# A minibinder against thiamine-phosphate synthase

A histidine on a β-strand marks this site on thiamine-phosphate synthase from Enterobacterales. The starting binder, a 69-residue miniprotein, paired its first strand with that strand and extended a loop and a helix over the neighboring surface. Nothing was measured: every structure and effect described here came from computational prediction.

Target sequence: MALLTFPATEQRLGLYPVVDSVEWIEHLLKAGVRTIQLRIKDLPEQAVESDIAHAIALGRHYQARLFINDYWQLAIKHCAYGVHLGQEDLDIARSSSDQQRAASSRTFHT

Starting binder: PSNGPPLMIIILGPNPATDPPRPPTKKDKRFIEKMAKDYRKQGFEVEVRRDGNNWLLLIFRYPASMQQQ

Predicted complex (target, then binder):
């Protein structure tokens, strides 16, 4: 039986630019880029929610792999393609298994 | 196809904007495997993959038990 036989290259990120604005996301999408990270640094969720939601909608429109950095609760709320977490985020994300359970009972399930 | 796209993909690894490339640590592996177990307990089907310096967690839409229909 083959060990998880998937093509090694088909799930690769490839070119993976990181930008901090919806304007740059739209520019890259129009240029044909289809794997992008949105990284907005050090703002509260309410300050960035509309930008994140707009970026997710643009990514969906272009059928792109748009990853949201850090703001995983907003990414789930707005049905993002994915989330990128860094190694610094591991301590924050360890508490998110508890928070994911609370969010699942509070926001995601209703 | 029957498996469809995942609900979400989580990338755990160095951020190309701020971090030099580096291989995953044992802490990274423990963490992504723990997340996978937590999602499986909630009924999701998940897969863990390595892609270069990144761990990927693919989270699928359905609990496996819903497929019995």
């Amino acid at each position: 039986m083959a060990l998880l036989t998937f093509p090694a290259t088909e799930q690769r990120l490839g070119l993976y630019p990181v930008v901090d604005s919806v304007e740059w996301i739209e520019h890259l999408l129009k240029a044909g880029v289809r794997t992008i990270q949105l990284r907005i640094k050090d703002l509260p969720e309410q300050a960035v929610e509309s930008d994140i939601a707009h970026a997710i909608a643009l990514g969906r429109h272009y059928q792109a792999r748009l990853f949201i950095n850090d703001y995983w609760q907003l990414a789930i709320k707005h049905c993002a393609y994915g989330v990128h977490l860094g190694q610094e985020d591991l301590d924050i994300a360890r508490s998110s298994s508890d928070q994911q359970r609370a969010a699942s009972s509070r926001t995601f399930h209703t | 196809p029957s498996n469809g796209p995942p609900l979400m993909i989580i990338i755990l690894g160095p951020n190309p904007a701020t971090d030099p490339p580096r291989p995953p640590t044992k802490k990274d592996k423990r963490f992504i495997e723990k997340m996978a177990k937590d999602y499986r307990k909630q009924g999701f089907e998940v897969e863990v993959r390595r892609d270069g310096n990144n761990w990927l967690l693919l989270i699928f839409r359905y609990p496996a038990s819903m497929q019995q229909q």

Each trial was compared with the parent sequence, meaning the best design up to that point. Target residues are labeled as such, and all others belong to the binder.

## The first strand and the loop beyond it

Trial 1 combined N15V, F31L and D38Y. Loop residue N15 had hydrogen-bonded to target Q37 and N69, while in the helix F31 lay against target L90 and D38 had no stable partner. With these applied, predicted binding went down. The complex could not be modeled confidently. Valine cannot make asparagine's side-chain hydrogen bonds, which may have contributed.

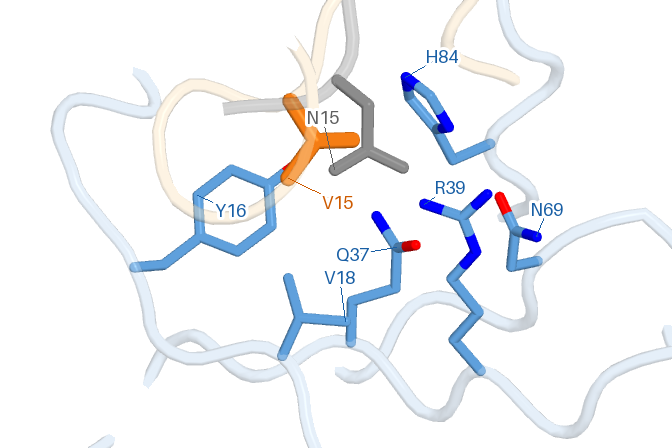
N15V near target Q37, N69 and H84, with the old side chain gray, the new one orange and target residues blue. Throughout, dashed lines are the polar contacts of just the one model drawn; the text counts only contacts that most of the models share.

Trial 2 made A17I and R22L in the loop, where A17 had rested on target V18 and R22 had hydrogen-bonded to target Q87. For this variant, the interface was predicted to bind worse. No reliable pose emerged. Isoleucine may have crowded the space that alanine occupied, and leucine offered the target glutamine no polar partner.

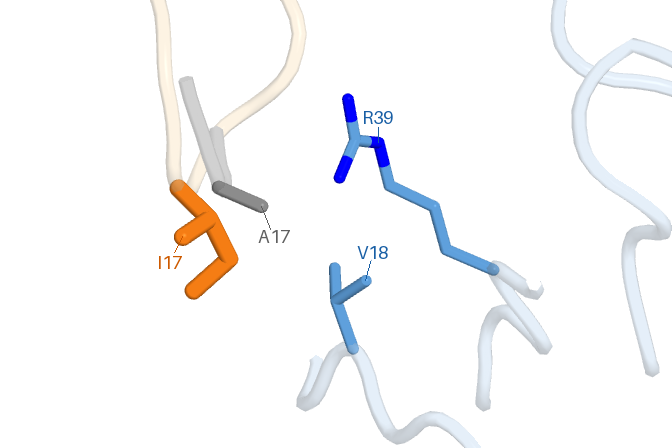
A17I beside target V18 and R39.

Trial 3 paired P14M with K34L. Loop residue P14 had only grazed target H84, and helix residue K34 had no lasting contact. The binder carrying both underperformed the parent sequence in predicted binding. Its placement became uncertain, which such slight contacts do not explain; proline may have helped shape the loop.

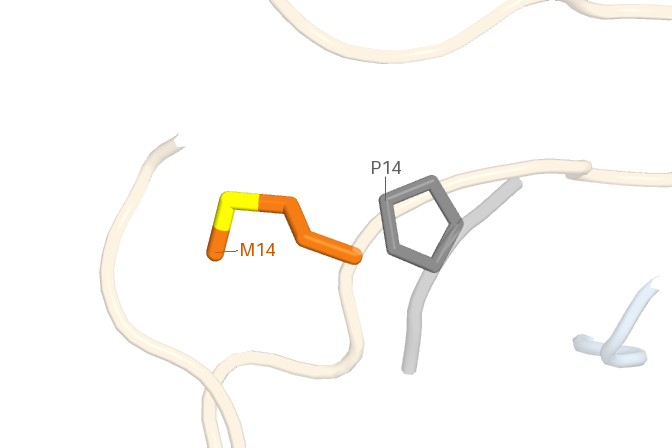
P14M, with no target residue close enough to draw.

Trial 4 introduced I11R, P14T, R22K and Q42M. I11, in the first strand, had packed against target F67 and H84 while its backbone bonded to target V83 and L85. P14 and R22 lay by target H84 and Q87, respectively, and Q42 had no regular partner. Modeling suggested that the binder lost affinity. There was no trustworthy pose, and placing a charge against the target phenylalanine was one plausible cause.

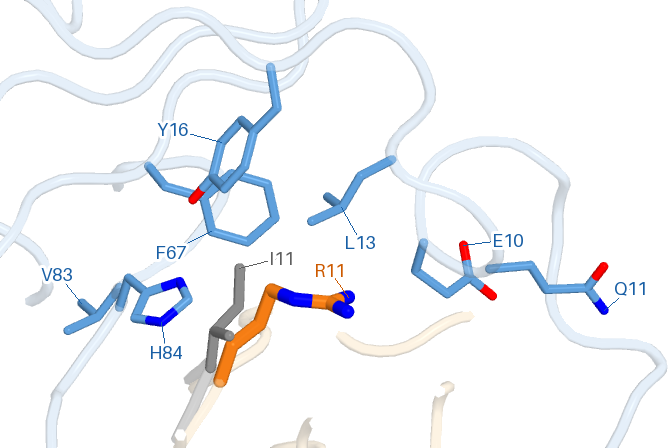
I11R among target L13, F67, V83 and H84.

Trial 5 made I11M, T25S, F31M and K34Y. I11 had contacted target F67 and H84, F31 had met target L90, T25 had brushed target Q87, and K34 had been free. After these substitutions, predicted affinity was about the same, and the parent sequence was kept. Both methionines preserved the old packing, and M11 also reached target L13. The pose shifted, adding contacts from N15 and D51 but breaking the R22 hydrogen bond. Flexible, nonpolar methionine appeared to be an adequate stand-in here.

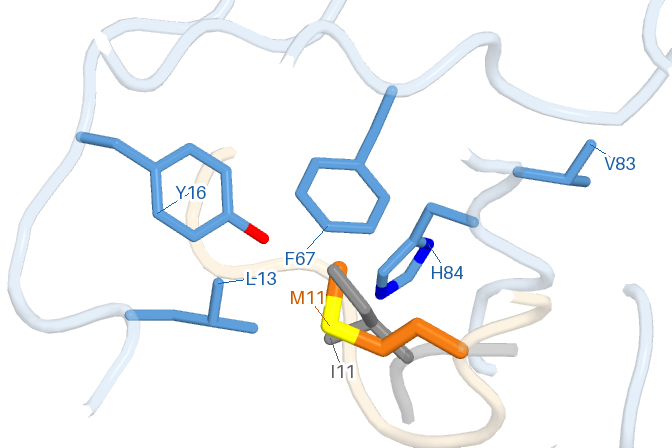
I11M with target L13, F67 and H84.

Trial 6 combined I11W, N15T and D28L. I11 had sat against target F67 and H84, N15 had bonded to target Q37 and N69, and helix residue D28 had skimmed target Q87 and L90. With these substitutions, modeled affinity fell. No dependable complex resulted. Tryptophan may have been too bulky, or threonine too short to reach the asparagine's partners.

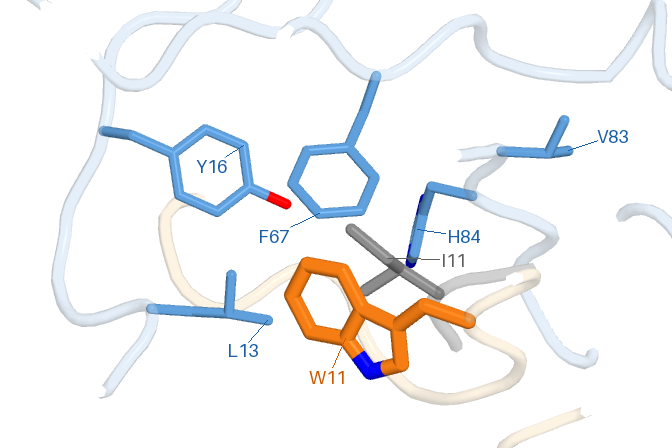
I11W with target Y16, F67 and H84.

## The contacts with target I76 and Q87

Trial 7 changed both ends of the first strand with M8Q and G13N. M8 had packed against A75 and I76 in a target helix, and G13 had made backbone hydrogen bonds to target H84 and L85. When both were applied, predicted binding went down. The model found no convincing arrangement. A polar amide probably suited the greasy helix surface poorly, and a side chain at 13 may have obstructed strand pairing.

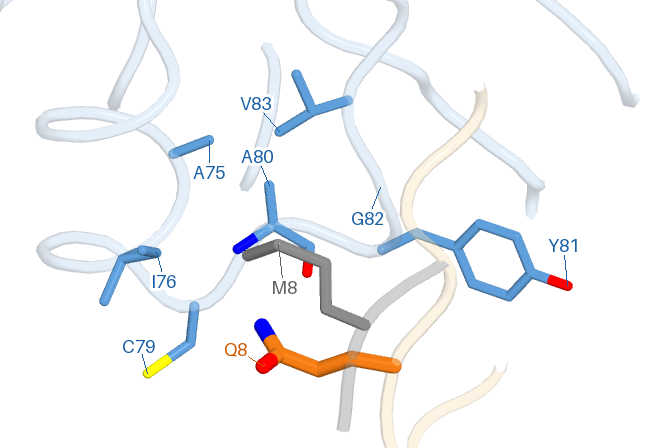
M8Q overlaid on the parent's pose, near target A75, I76 and A80.

Trial 8 made M8I and F44W. M8 had touched target A75 and I76, whereas loop residue F44 had no steady contact. For this variant, the interface was predicted to bind far better, and it became the parent sequence. Both new side chains packed on target I76. The pose moved, with D51 gaining a hydrogen bond to the backbone of target T9 and N15 losing its bond to target N69. Isoleucine favors strands and may have steadied this one while helping cover the nonpolar patch, but neither substitution was tested alone.

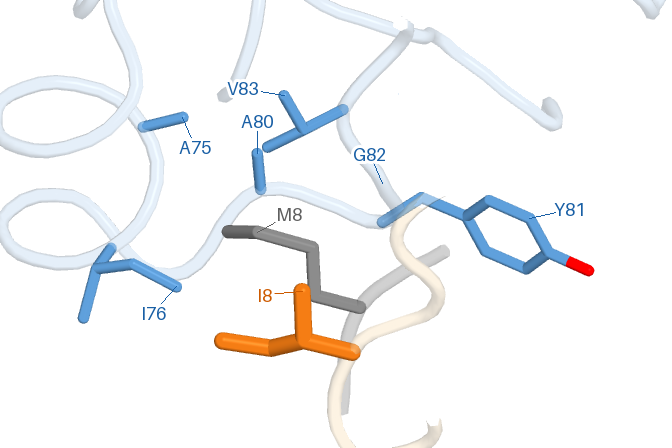
M8I near target I76, A80 and G82.

Trial 9 paired I9T with N15D. I9 had packed on target Y81 and made backbone bonds to target Y81 and V83, while N15 bonded to target Q37. The binder carrying these fell far short of the parent sequence in predicted binding. It had no reliable pose. Threonine offers less nonpolar surface to the tyrosine, and aspartate's side chain cannot donate a hydrogen bond; either could have mattered.

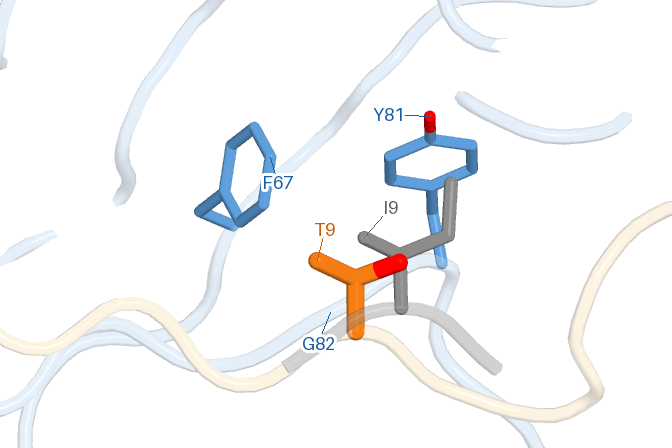
I9T near target F67, Y81 and G82.

Trial 10 introduced D19E, R22P, Y39L and Y62R. D19 had bonded to the backbone of target Q87, a residue R22 only grazed. Helix residue Y39 had packed against and hydrogen-bonded to target W72, and loop residue Y62 had brushed target I76 and C79. Modeling suggested a large loss of affinity. In a shifted pose, L39 met target I76 and R62 met target C79, while E19 and D51 lost their hydrogen bonds. New contacts from I9 and D28 did not compensate. Proline may have distorted the loop, or arginine may have suited the nonpolar patch poorly.

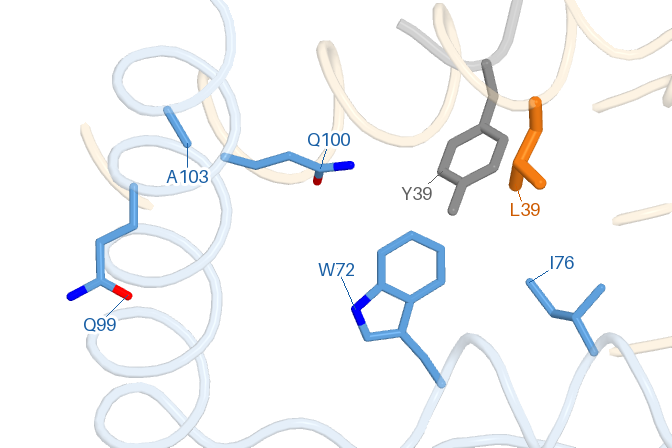
Y39L near target W72 and I76.

Trial 11 made G13S and F31Y. G13 had bonded through its backbone to target H84 and L85, and F31 had leaned on target L90. After these substitutions, predicted affinity was much lower. The binder could not be placed with confidence. As with asparagine, the space at 13 may not have admitted a side chain, though the new tyrosine was not ruled out.

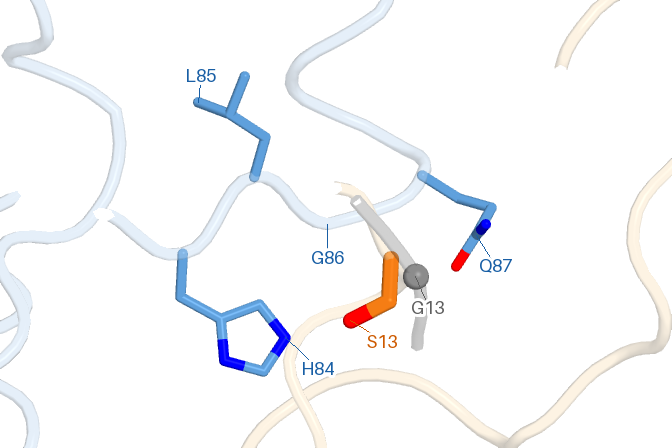
G13S overlaid on the parent's pose, beside target H84, L85 and G86.

Trial 12 combined L7E, R22K, K37R and Y39L. L7 had lightly touched target A80 and Y81, R22 had grazed target Q87, K37 had been free, and Y39 had engaged target W72. With these substitutions, predicted affinity rose, and all were carried forward. K22 hydrogen-bonded to target Q87 and L39 packed on target I76, while E7 stayed peripheral and R37 found no partner. The new bond and nonpolar packing may both have helped. Y39L had also appeared in trial 10, so its value could not be judged apart from its companions.

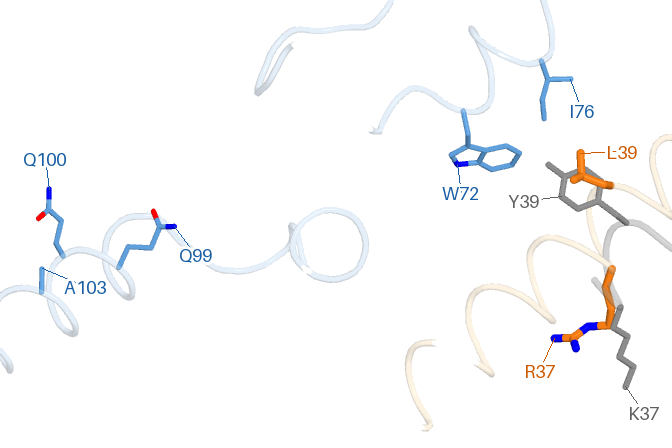
Y39L and K37R, with target W72, I76 and Q100.

## The paired strand and its flanks

Trial 13 made I9W, D19Q, G52I and R61S. I9 had paired with the target strand and packed on target Y81, D19 had skimmed target G86 and Q87, and G52 and R61 had no persistent contacts. With the set applied, predicted binding went down sharply. No credible pose remained. Tryptophan may have overfilled the space at 9, or replacing a loop glycine may have strained the binder's fold.

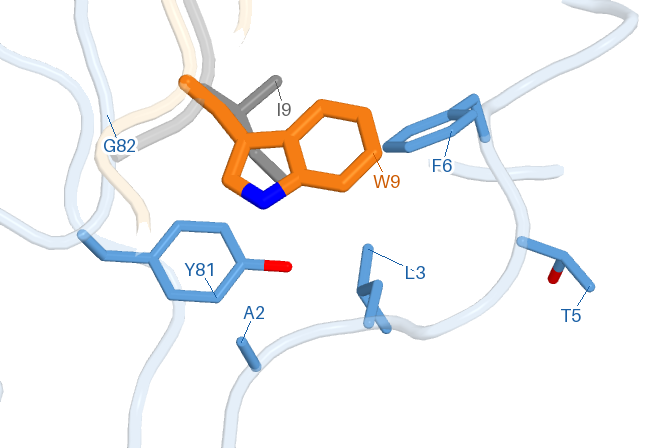
I9W overlaid on the parent's pose, near target F6, Y81 and G82.

Trial 14 introduced K34R and Q42E at helix positions with no stable target contact. For this variant, the interface was predicted to bind worse. Neither new residue found a partner, yet the pose shifted. K22 lost its bond to target Q87 and W44 left target I76, while W55 and F60 gained contacts. The effect seemed indirect, and the contacts did not reveal its cause.

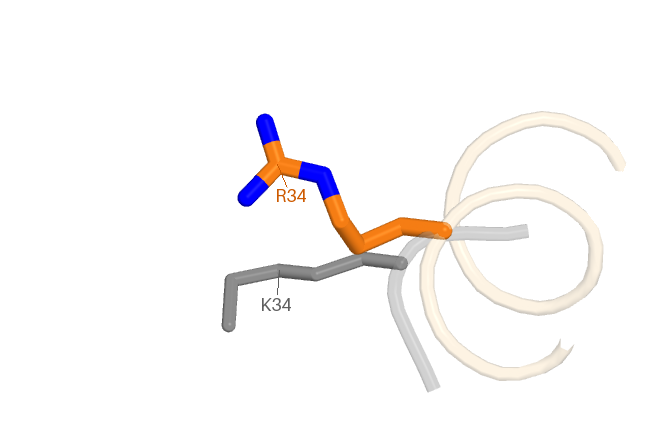
K34R, with no target residue within drawing distance.

Trial 15 combined I11M, L39Q and I59L. I11 had packed on target F67 and H84, and both L39 and third-strand residue I59 on target I76. The binder carrying these trailed the parent sequence in predicted binding. All kept their partners, and M11 added target T9. N15 and F31 gained contacts, but I10 left target L85, and P14 and K22 lost hydrogen bonds. Since methionine at 11 had been tolerated in trial 5, polar glutamine against target I76 was a reasonable suspect.

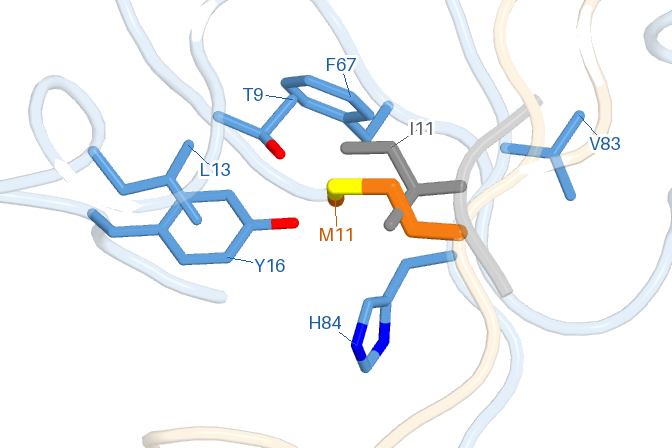
I11M among target T9, F67 and H84.

Trial 16 made W44F, W55Y and F60Y. W44 had packed on target I76, while W55 and F60, in the third strand, had no steady partners. Modeling suggested that the binder gained affinity, and this became the parent sequence. F44 retained the contact, and neither new tyrosine engaged the target. However, Y62 now packed on target I76 and hydrogen-bonded to its backbone, perhaps because the smaller ring at 44 let it settle closer. The reversion also hinted that M8I had mattered more than F44W in trial 8.

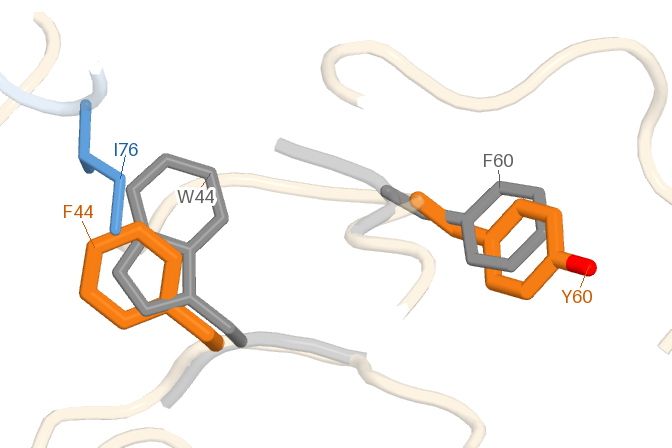
W44F and F60Y, with target I76.

Trial 17 introduced E7D, G13V and I59L. E7 had brushed target A80 and Y81, G13 had bonded to target H84 and L85, and I59 had met target I76. After these substitutions, modeled affinity was far lower. The pose was unresolved, as in every variant that replaced G13. I59L had been compatible with a defined pose in trial 15, making crowding by valine the likelier cause.

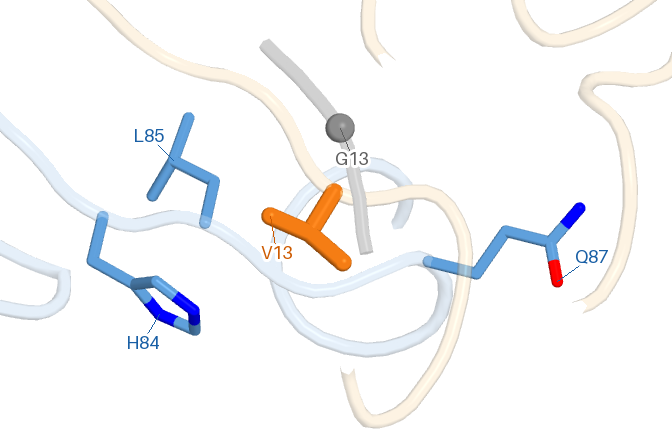
G13V beside target H84, L85 and Q87.

Trial 18 combined I11L, P14H and F31Y. I11 had packed on target F67 and H84, the P14 backbone had bonded to target H84, and F31 had touched target L90. With these substitutions, predicted affinity fell. The old contacts survived, while L11 added target T9, H14 bonded to target E10, and N15 packed on target H84. These contacts did not explain the decline, though losing proline may have loosened the loop. The survival of a pose with F31Y pointed further toward G13S in trial 11.

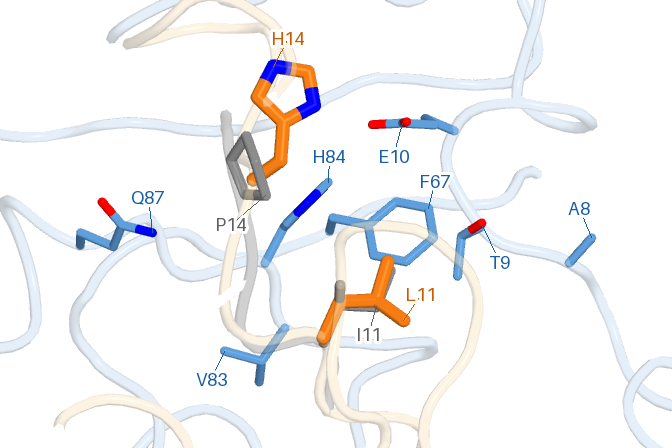
I11L and P14H near target T9, E10, F67 and H84.

## What the target wants

The best design came from trial 16, with a confidently modeled interface and far better predicted binding than the start. It carried L7E, M8I, R22K, K37R, Y39L, W55Y and F60Y.

Final binder: PSNGPPEIIIILGPNPATDPPKPPTKKDKRFIEKMARDLRKQGFEVEVRRDGNNYLLLIYRYPASMQQQ

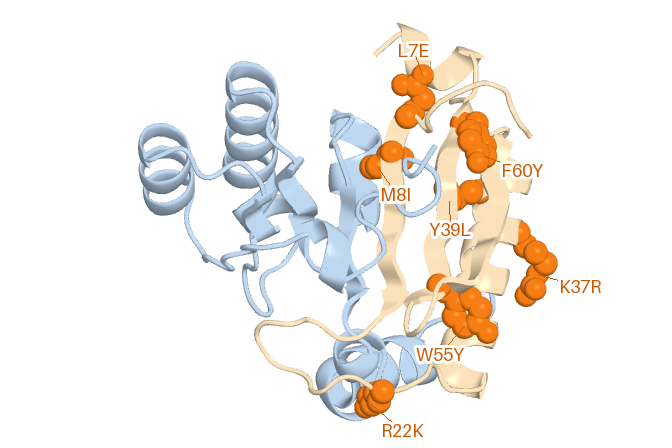
The final complex, with the target pale blue, the binder pale orange and side chains differing from the start as orange spheres.

The predictions favored a nonpolar strand whose backbone paired with target Y81, V83 and L85 through positions 9, 11 and 13. Isoleucine suited 9, against target F6 and Y81, and 11, against target F67 and H84, where methionine was also tolerated. I10 and L12 covered target L85. The preferred path past the target histidine was G13, P14 and N15, with the asparagine bonding to target Q37.

They also favored a hydrophobic cluster around target I76, formed by I8, L39, F44, I59 and Y62. Nearby, M35 met target W72 and F31 met target L90. Polar residues suited the rim, where D28 bonded to target Q87, K22 lay against it, and K27 formed a salt bridge with target D91. D19 remained close to the like charge of target E88, a possible liability.

The predictions argued against any side chain at 13, tryptophan at 9 or 11, threonine at 9, arginine at 11, glutamine facing target I76, and replacement of P14 or N15. Every trial changed several residues at once, so these preferences remained inferences from combinations.